User: The target is a chalcone isomerase domain-containing protein from Alteromonadaceae, and the binder is a 72-residue minibinder.

Target sequence: MANPVAELKKVGAAKLEIFFFDIYFSTLFSADGNYQENTFPIALKIKYLRDIKSKDLLERTQQEWQKLGYSDEDTQPWLEKLATMWPNINKHDELTLLVQSDGTSEFYLNDEAIGEIQDTKFGRHFLAIWLDKNCSYPKLRKQLIGGE

Starting design: MSLEDLQDAERILLMLLRSAKENHRERMERFRENGAGGYDEYAKRKERKDFREDKARLEAAIRDVRERIRRQ

Modelled complex:
């Protein structure tokens, strides 16, 4: 039983909606409640509002990384690691990434730690999917980082 | 919406429909393996209803997005 955000403060929250379907509700947390690039610890908690298969989460992650210009060669080891830990998601499941102060990453499904990624480059590249200036959903980014 | 945004929305909606169908199949298989009962019959009826409604909404959205793509 773990609470990966117990020592953190909320920065912002946003709902992803695709063509009138609510996909998930997301909340960003940091040490002091402010967003600063490449500053850890930081956590992203995603509460899914629909069932999603792990294979589809992996495919979307790869697609978003490709859109950000990351090469498949660089991201493939991360996708393989994620495939070992990400289960199928049921509606109302919460998947949380915690990037720890040392730069390592841990995933939680609800209250259970489900895997760790030691590569300190992973956290910022995964969070870039939501937080990069060129991410797919700039309105969602604005809300996550504490905007309106 | 740009053509690229519409195509991405279509891809996501198709993914959601695929997931809904696979989850429905898996849940119905679990009901069969666990046998029939009063509570199990209620759960089956609810699952069929929820899936039917979700599928209809997804299919309508997919038709709408495809029509918008066609108009580009």

How does this design sit on the target?

Expert: It lies against the target with two helices. All structures and binding effects here are computed rather than measured.

On helix 1, binder Ile12, Leu13 and Leu16 cover a hydrophobic patch made of target Ile18, Phe19, Phe21 and Ile23. Helix 2 meets the same aromatic rings from binder Arg57 to Arg68. Salt bridges surround this core: binder Asp8 pairs with target Arg60 and Lys67, Glu22 with target Lys55, Glu26 with target Lys53, and Asp54 with target Arg50. From here on, residues belong to the binder unless labelled as the target's.

User: What is the expected affinity change in the first trial, with lysine in place of Arg11?

Expert: None to speak of, so the starting design remains the incumbent, the best so far. Arg11, on helix 1, sits near the likewise positive target Arg60. Lysine only grazes target Gln63, keeping the charge and adding little contact.

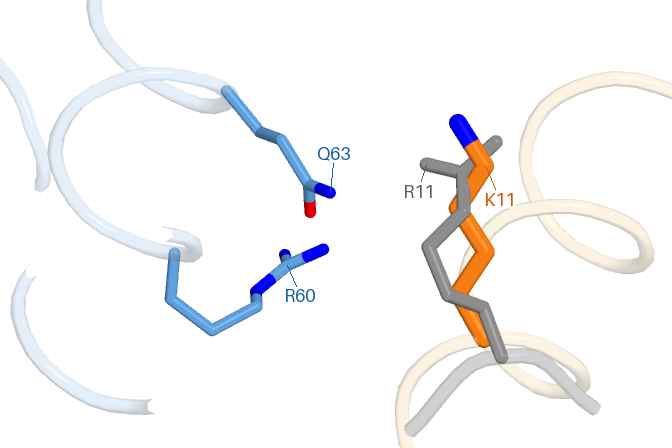
Lysine in place of Arg11, with the old side chain gray, the new one orange, and target Arg60 and Gln63 blue. In every panel, a dashed line is a polar contact in that particular model; the text follows the consensus of the predictions, so the two can differ.

User: Does the binder hold on more tightly with proline in place of Ser19 and lysine in place of Glu22?

Expert: Seemingly not; its predicted grip loosens, and both swaps are dropped. Proline rests against target Lys53, which serine only brushes, while lysine gives up the salt bridge to target Lys55. Proline may strain helix 1, and a positive charge may suit these target lysines poorly, but the effects cannot be separated.

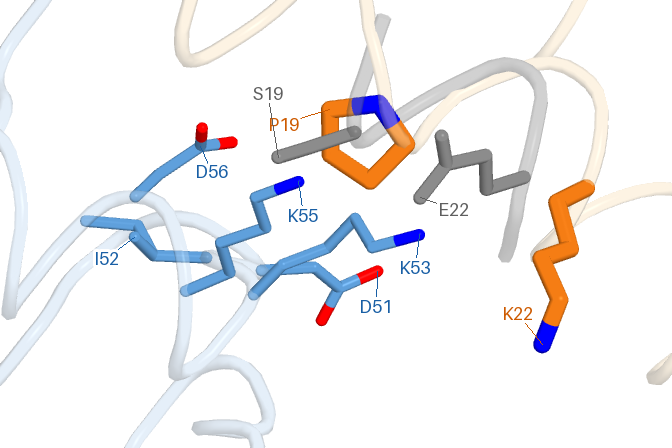
Proline in place of Ser19 and lysine in place of Glu22, beside target Lys53, Lys55 and Asp56.

User: Which direction does binding move with glutamine in place of Asn23?

Expert: Nowhere; predicted binding stays flat, and the incumbent stands. Asn23 hydrogen-bonds to target Asp51 and Lys53. The longer amide simply leans on those loop residues, and Leu16 gains contact with target Ile52, so packing may offset the lost bonds.

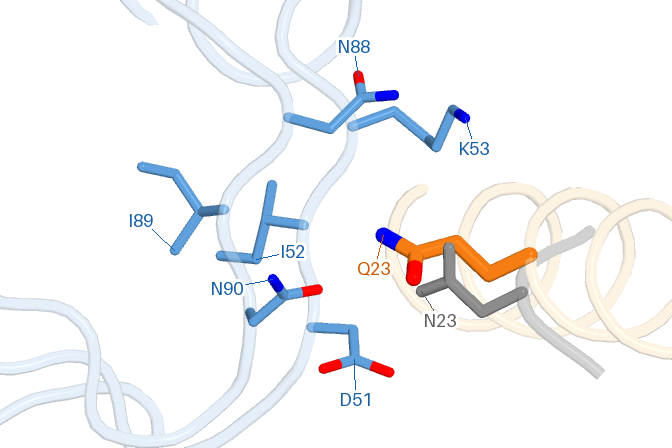
Glutamine in place of Asn23, beside target Asp51, Ile52 and Lys53.

User: Would glutamine in place of Asp8 and tryptophan in place of Leu16 leave it binding any differently?

Expert: Yes, far more weakly by prediction, so neither is kept. The variant cannot be placed reliably on the target, leaving its contacts unknown. Glutamine lacks the charge that pairs with target Arg60 and Lys67, and tryptophan may be too bulky for leucine's spot against target Ile23 and Arg50.

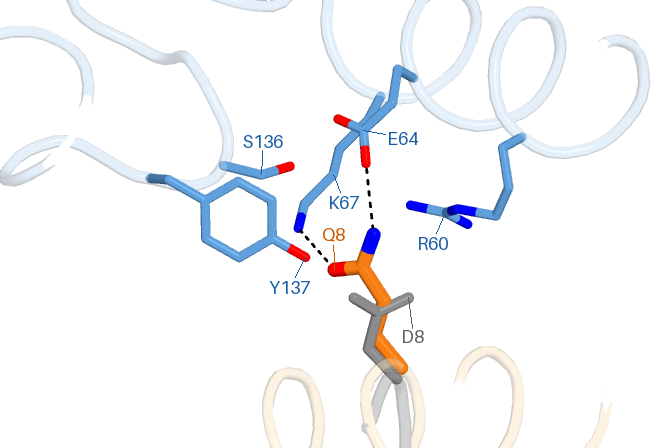
Glutamine in place of Asp8, with target Arg60, Glu64 and Lys67.

User: How is affinity expected to change with arginine in place of Leu58?

Expert: A large decrease is predicted, so leucine stays. Both side chains reach target Phe21 from helix 2, but arginine brings positive charge close to target Arg50, which also loses its contact with Leu16. Repulsion beside a hydrophobic patch probably outweighs the packing gained along helix 1.

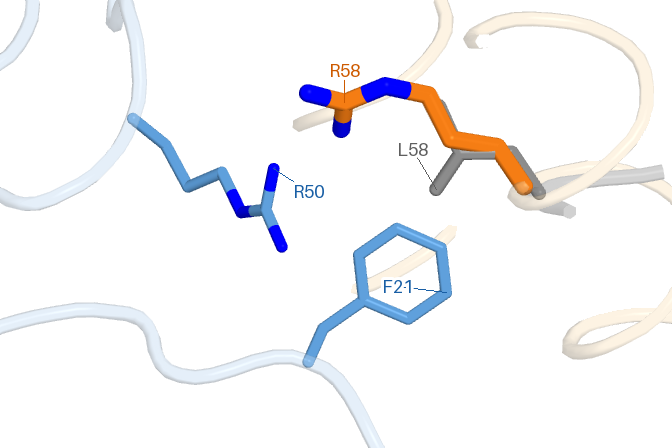
Arginine in place of Leu58, beside target Phe21 and Arg50.

User: Does glutamine in place of Glu22 tighten the hold?

Expert: Seemingly not; the modelled grip stays similar, and the incumbent remains. The salt bridge to target Lys55 gives way to packing against target Lys53, and Arg18 no longer sits near the like charge of target Lys55. That bridge alone appears dispensable here.

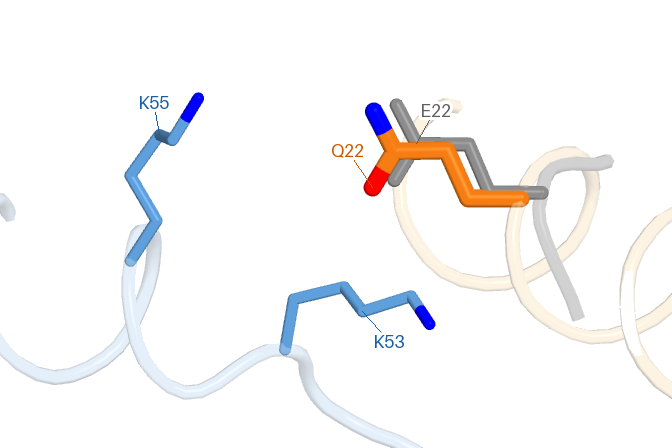
Glutamine in place of Glu22, beside target Lys53 and Lys55.

User: Which way does binding go with glutamine in place of Glu26 and serine in place of Asp54?

Expert: Downward in the prediction, so the pair is discarded. The neutral replacements forfeit the salt bridges to target Lys53 and Arg50, and Glu22 lets go of target Lys55 too. New hydrogen bonds from Asn23 and Arg27 to target Ile89 and Asn90 apparently fail to compensate.

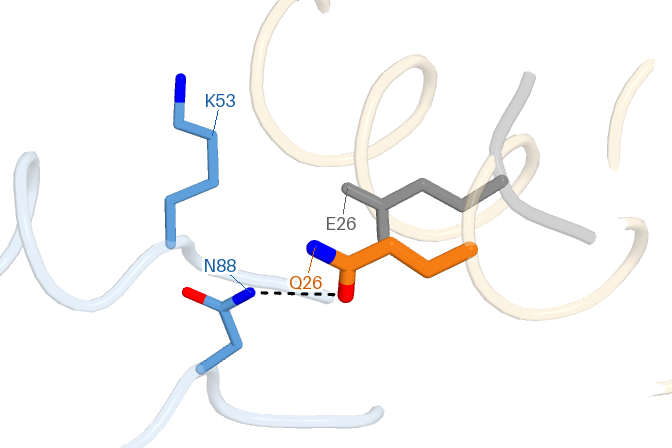
Glutamine in place of Glu26, with target Lys53 and Asn88.

User: Would a trial with asparagine in place of Arg11 and alanine in place of Val65 bind differently from the incumbent?

Expert: Yes, it is predicted to bind more strongly, and it becomes the incumbent. Asparagine removes the positive charge near target Arg60 and hydrogen-bonds to target Gln63. The smaller alanine still touches target Phe19, which Leu6 and Ala9 now reach as well, while Leu13 gains target Ile18. Either charge relief or a closer fit around the ring could be responsible.

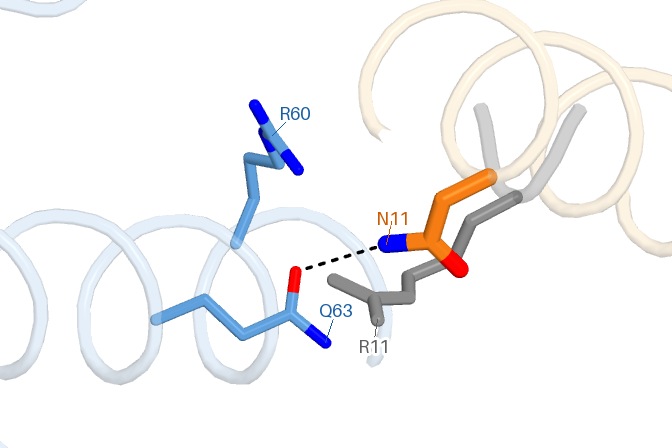
Asparagine in place of Arg11, beside target Arg60 and Gln63.

User: What affinity change is expected with isoleucine in place of Ala20 and tryptophan in place of Arg57?

Expert: A computed decrease, so neither carries forward. Position 20 hardly meets the target either way. Tryptophan keeps arginine's contact with target Phe21, adds packing against target Phe20 and Arg50, and hydrogen-bonds to the backbone of target Phe20. The cost may lie on helix 1, where Asp8 and Asn11 lose hydrogen bonds to target Tyr137 and Gln63, and Leu13 leaves target Phe19.

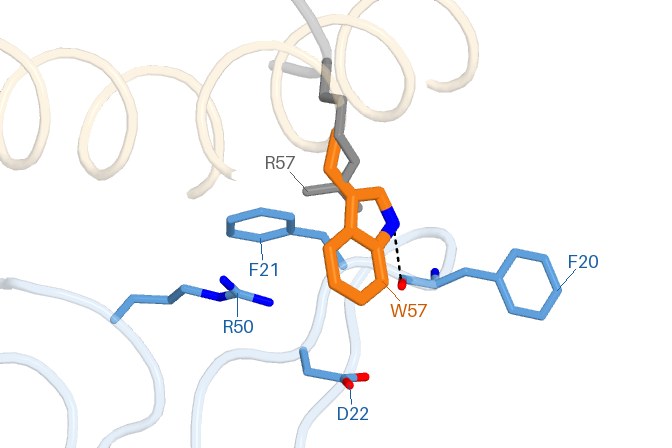
Tryptophan in place of Arg57, beside target Phe20, Phe21 and Arg50.

User: Is the grip tighter with leucine in place of Met15 and aspartate in place of Glu26?

Expert: Seemingly yes, by prediction, and both join the incumbent. Methionine lies against target Asp56, whereas leucine only skims target Asp56 and Arg60. Aspartate preserves the salt bridge to target Lys53, against which Asn23 now packs. The shorter acid may hold that lysine more snugly, though the contacts do not clearly explain the gain.

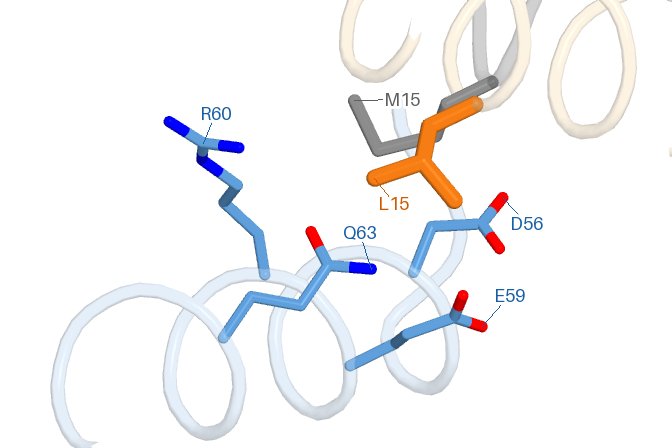
Leucine in place of Met15, with target Asp56, Glu59 and Arg60.

User: Where does binding move with serine in place of Asp8 and aspartate in place of Leu58?

Expert: Steeply downward, as computed, and both are rejected. No trustworthy arrangement of the complex emerges, so only the old contacts offer clues. Serine cannot replace the salt bridges to target Arg60 and Lys67, and aspartate puts a charge where leucine covers target Phe21. Either could be costly.

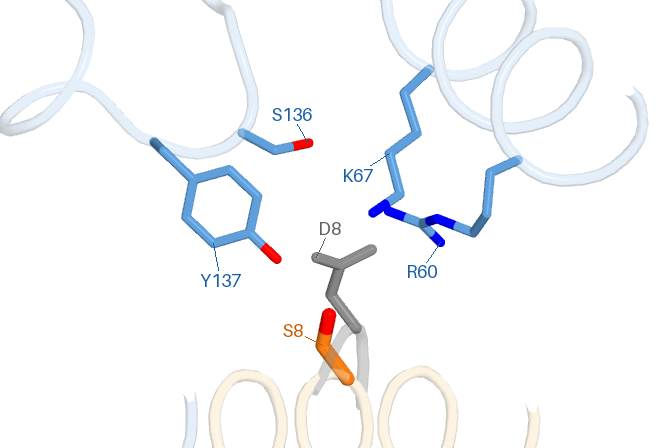
Serine in place of Asp8, with target Arg60, Lys67 and Tyr137.

User: Would glutamine in place of Leu6 and leucine in place of Ala61 alter binding?

Expert: Yes, it is predicted to weaken, so the incumbent holds. Both original residues touch target Phe19. Glutamine finds no lasting partner, and the larger leucine retains only target Phe21. Asp64 also leaves target Phe19 and Leu13 leaves target Phe21, suggesting a poorer fit around both rings.

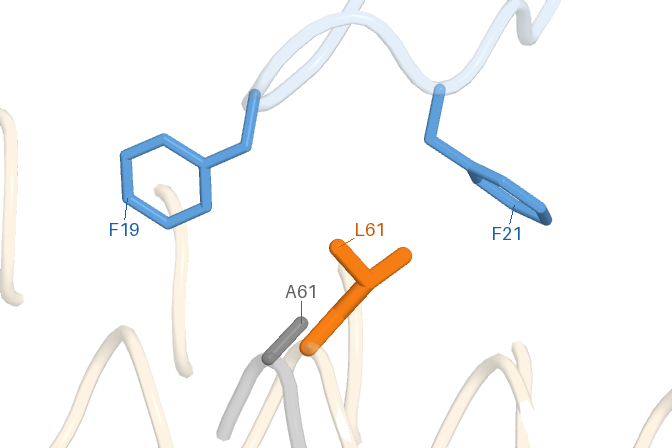
Leucine in place of Ala61, beside target Phe19 and Phe21.

User: What is the expected effect on affinity of aspartate in place of Glu22?

Expert: A predicted increase, and the swap is kept. Both acids rest on target Lys53, pair with target Lys55 and sit near the negative target Asp56. The gain belongs to this swap alone, but the unchanged contacts do not explain it. Perhaps a shorter side chain loses less freedom on binding.

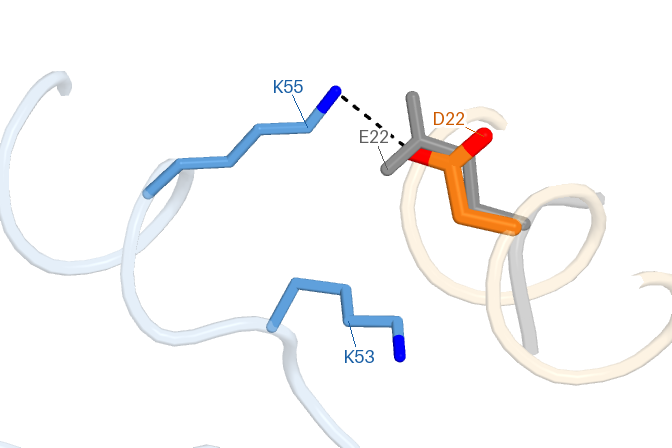
Aspartate in place of Glu22, beside target Lys53 and Lys55.

User: Does the binder cling more tightly with valine in place of Ser19?

Expert: Seemingly not; the modelled hold slackens, and serine stays. In the incumbent, Ser19 hydrogen-bonds to target Asp56 and the backbone of target Lys53. Valine has no hydroxyl and merely presses against target Asp51 and Lys53. Losing those bonds probably matters, as may Arg18's broken salt bridge to target Glu59.

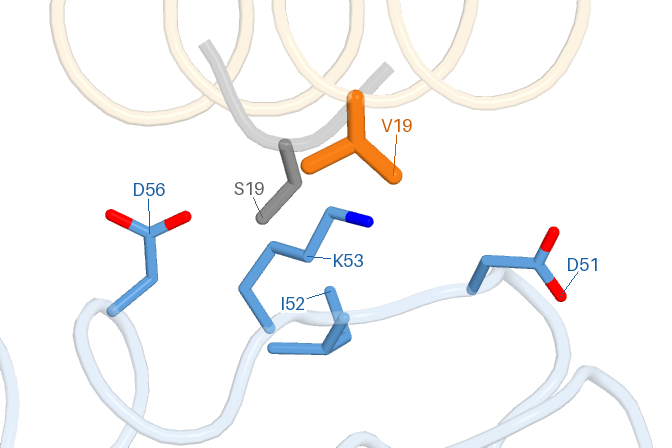
Valine in place of Ser19, beside target Asp51, Lys53 and Asp56.

User: Which direction does binding take with aspartate in place of Ser19 and glutamate in place of Asp54?

Expert: Sharply downward in the prediction, so neither is adopted. Glutamate maintains the salt bridge to target Arg50. Aspartate still bonds to the backbone of target Lys53, but faces target Asp56 with a like charge where serine offers hydrogen bonding. That repulsion is a plausible cause, although this trial does not isolate it.

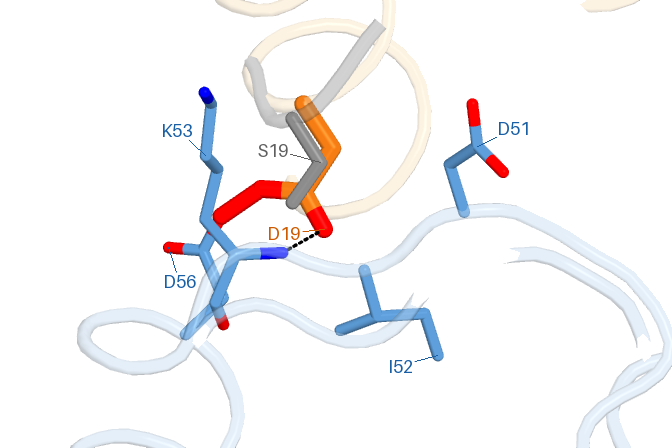
Aspartate in place of Ser19, beside target Ile52, Lys53 and Asp56.

User: Would glutamine in place of both Asp22 and Asp26 leave it binding any differently?

Expert: Yes, far more weakly as modelled, so the aspartates remain. Gln22 still touches target Lys53 and Gln26 hydrogen-bonds to it, but the salt bridges to target Lys53 and Lys55 vanish. Since glutamine at 22 alone is tolerated in the starting design, these lysines seem to need at least some negative charge opposite them.

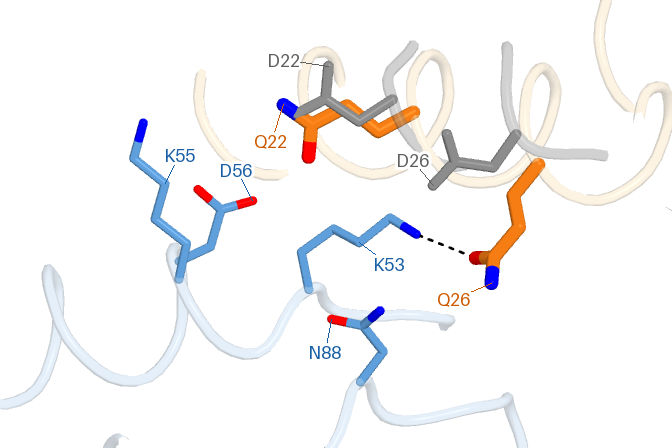
Glutamine in place of Asp22 and Asp26, with target Lys53, Lys55 and Asp56.

User: What change in affinity is expected from tyrosine in place of Asn23 and isoleucine in place of Arg57?

Expert: Essentially none is predicted, and the incumbent is unchanged. Tyrosine trades the hydrogen bond to target Lys53 for broader packing and bonds to target Asn90 and the backbone of target Ile89. Isoleucine, like arginine, touches target Phe21. However, Leu6 and Leu13 slip off target Phe19, which may cancel the gains.

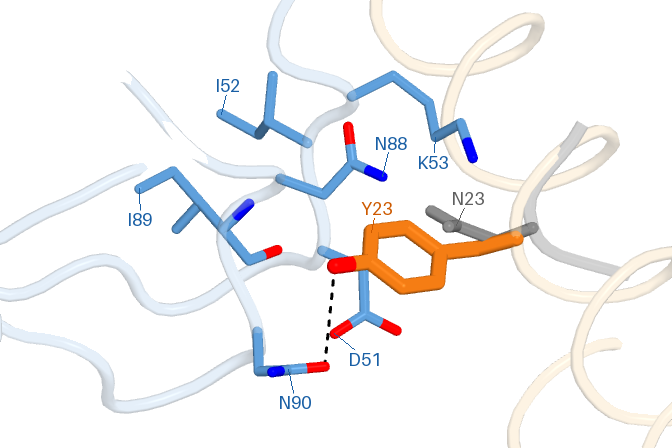
Tyrosine in place of Asn23, with target Lys53, Asn88, Ile89 and Asn90.

User: Is the hold firmer with phenylalanine in place of Asn11 and valine in place of Asn23?

Expert: Seemingly yes; predicted binding strengthens, making this the incumbent. Phenylalanine gives up the hydrogen bond to target Gln63 and lies across target Glu59, Arg60 and Gln63. Valine loses the bond to target Lys53 but nestles against target Asp51 and Lys53, while Leu15 gains target Asp56. The carbon stems of these polar residues may welcome nonpolar partners, though neither swap can take sole credit.

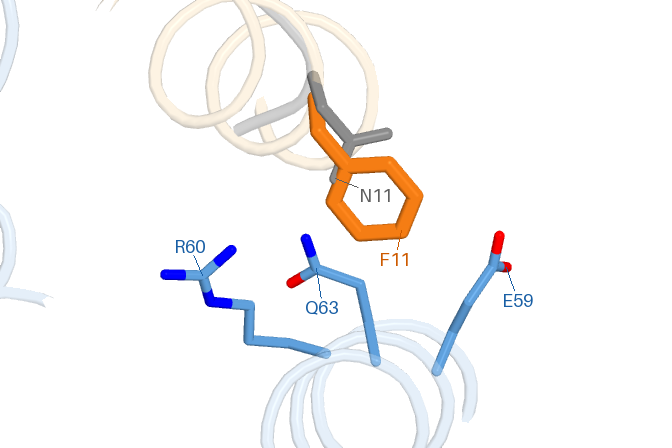
Phenylalanine in place of Asn11, beside target Glu59, Arg60 and Gln63.

User: Which way does binding shift with glutamate in place of Phe11 and threonine in place of Ser19?

Expert: Downward, by prediction, so both are set aside. Glutamate forms a salt bridge with target Arg60 but sacrifices the ring's broad packing. Threonine keeps a side-chain hydrogen bond to target Asp56 yet loses the one to the backbone of target Lys53, perhaps because of its extra methyl group. Either loss could account for the drop.

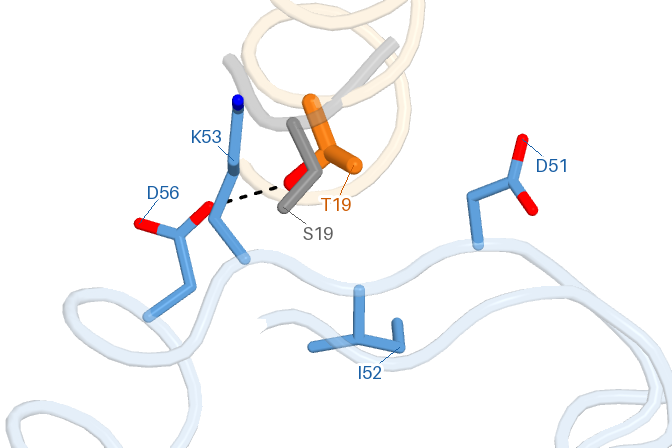
Threonine in place of Ser19, beside target Ile52, Lys53 and Asp56.

User: Which design is best overall?

Expert: The incumbent carrying Phe11, Leu15, Asp22, Val23, Asp26 and Ala65. It is predicted to bind far better than the start, and its interface is modelled with confidence.

Final sequence: MSLEDLQDAEFILLLLLRSAKDVHRDRMERFRENGAGGYDEYAKRKERKDFREDKARLEAAIRDARERIRRQ

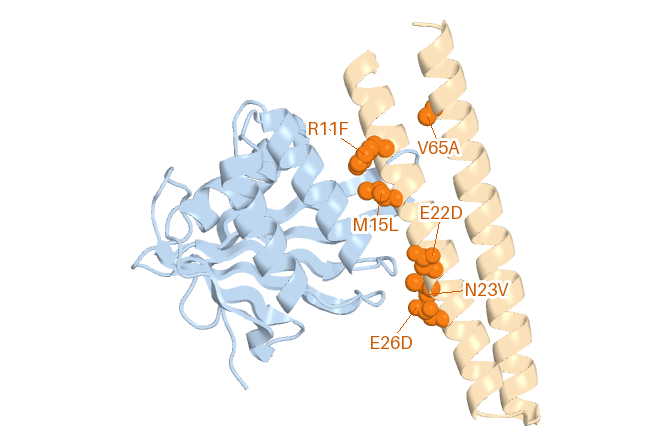
The final complex, with the target pale blue, the binder pale orange, and side chains that differ from the start as orange spheres.

User: What does this target want from a binder?

Expert: The predictions favor close hydrophobic cover for target Ile18, Phe19, Phe21 and Ile23, supplied by Leu6, Ile12, Leu13, Leu16 and Leu58, with small alanines at 9, 61 and 65. Around that core they favor acids facing positive charges: Asp8 for target Arg60 and Lys67, Asp54 for target Arg50, and the short Asp22 and Asp26 for target Lys55 and Lys53. Serine suits position 19, where it bonds to target Asp56 and the neighbouring loop backbone, and nonpolar side chains at 11 and 23 do well together.

They argue against charge at 58, against neutralizing several acids at once, and against replacing Ser19. Extra bulk at 16 or 61 is also suspect, though only from paired swaps. Added contacts at the edge appear to be worth little when the cover over target Phe19 loosens in exchange.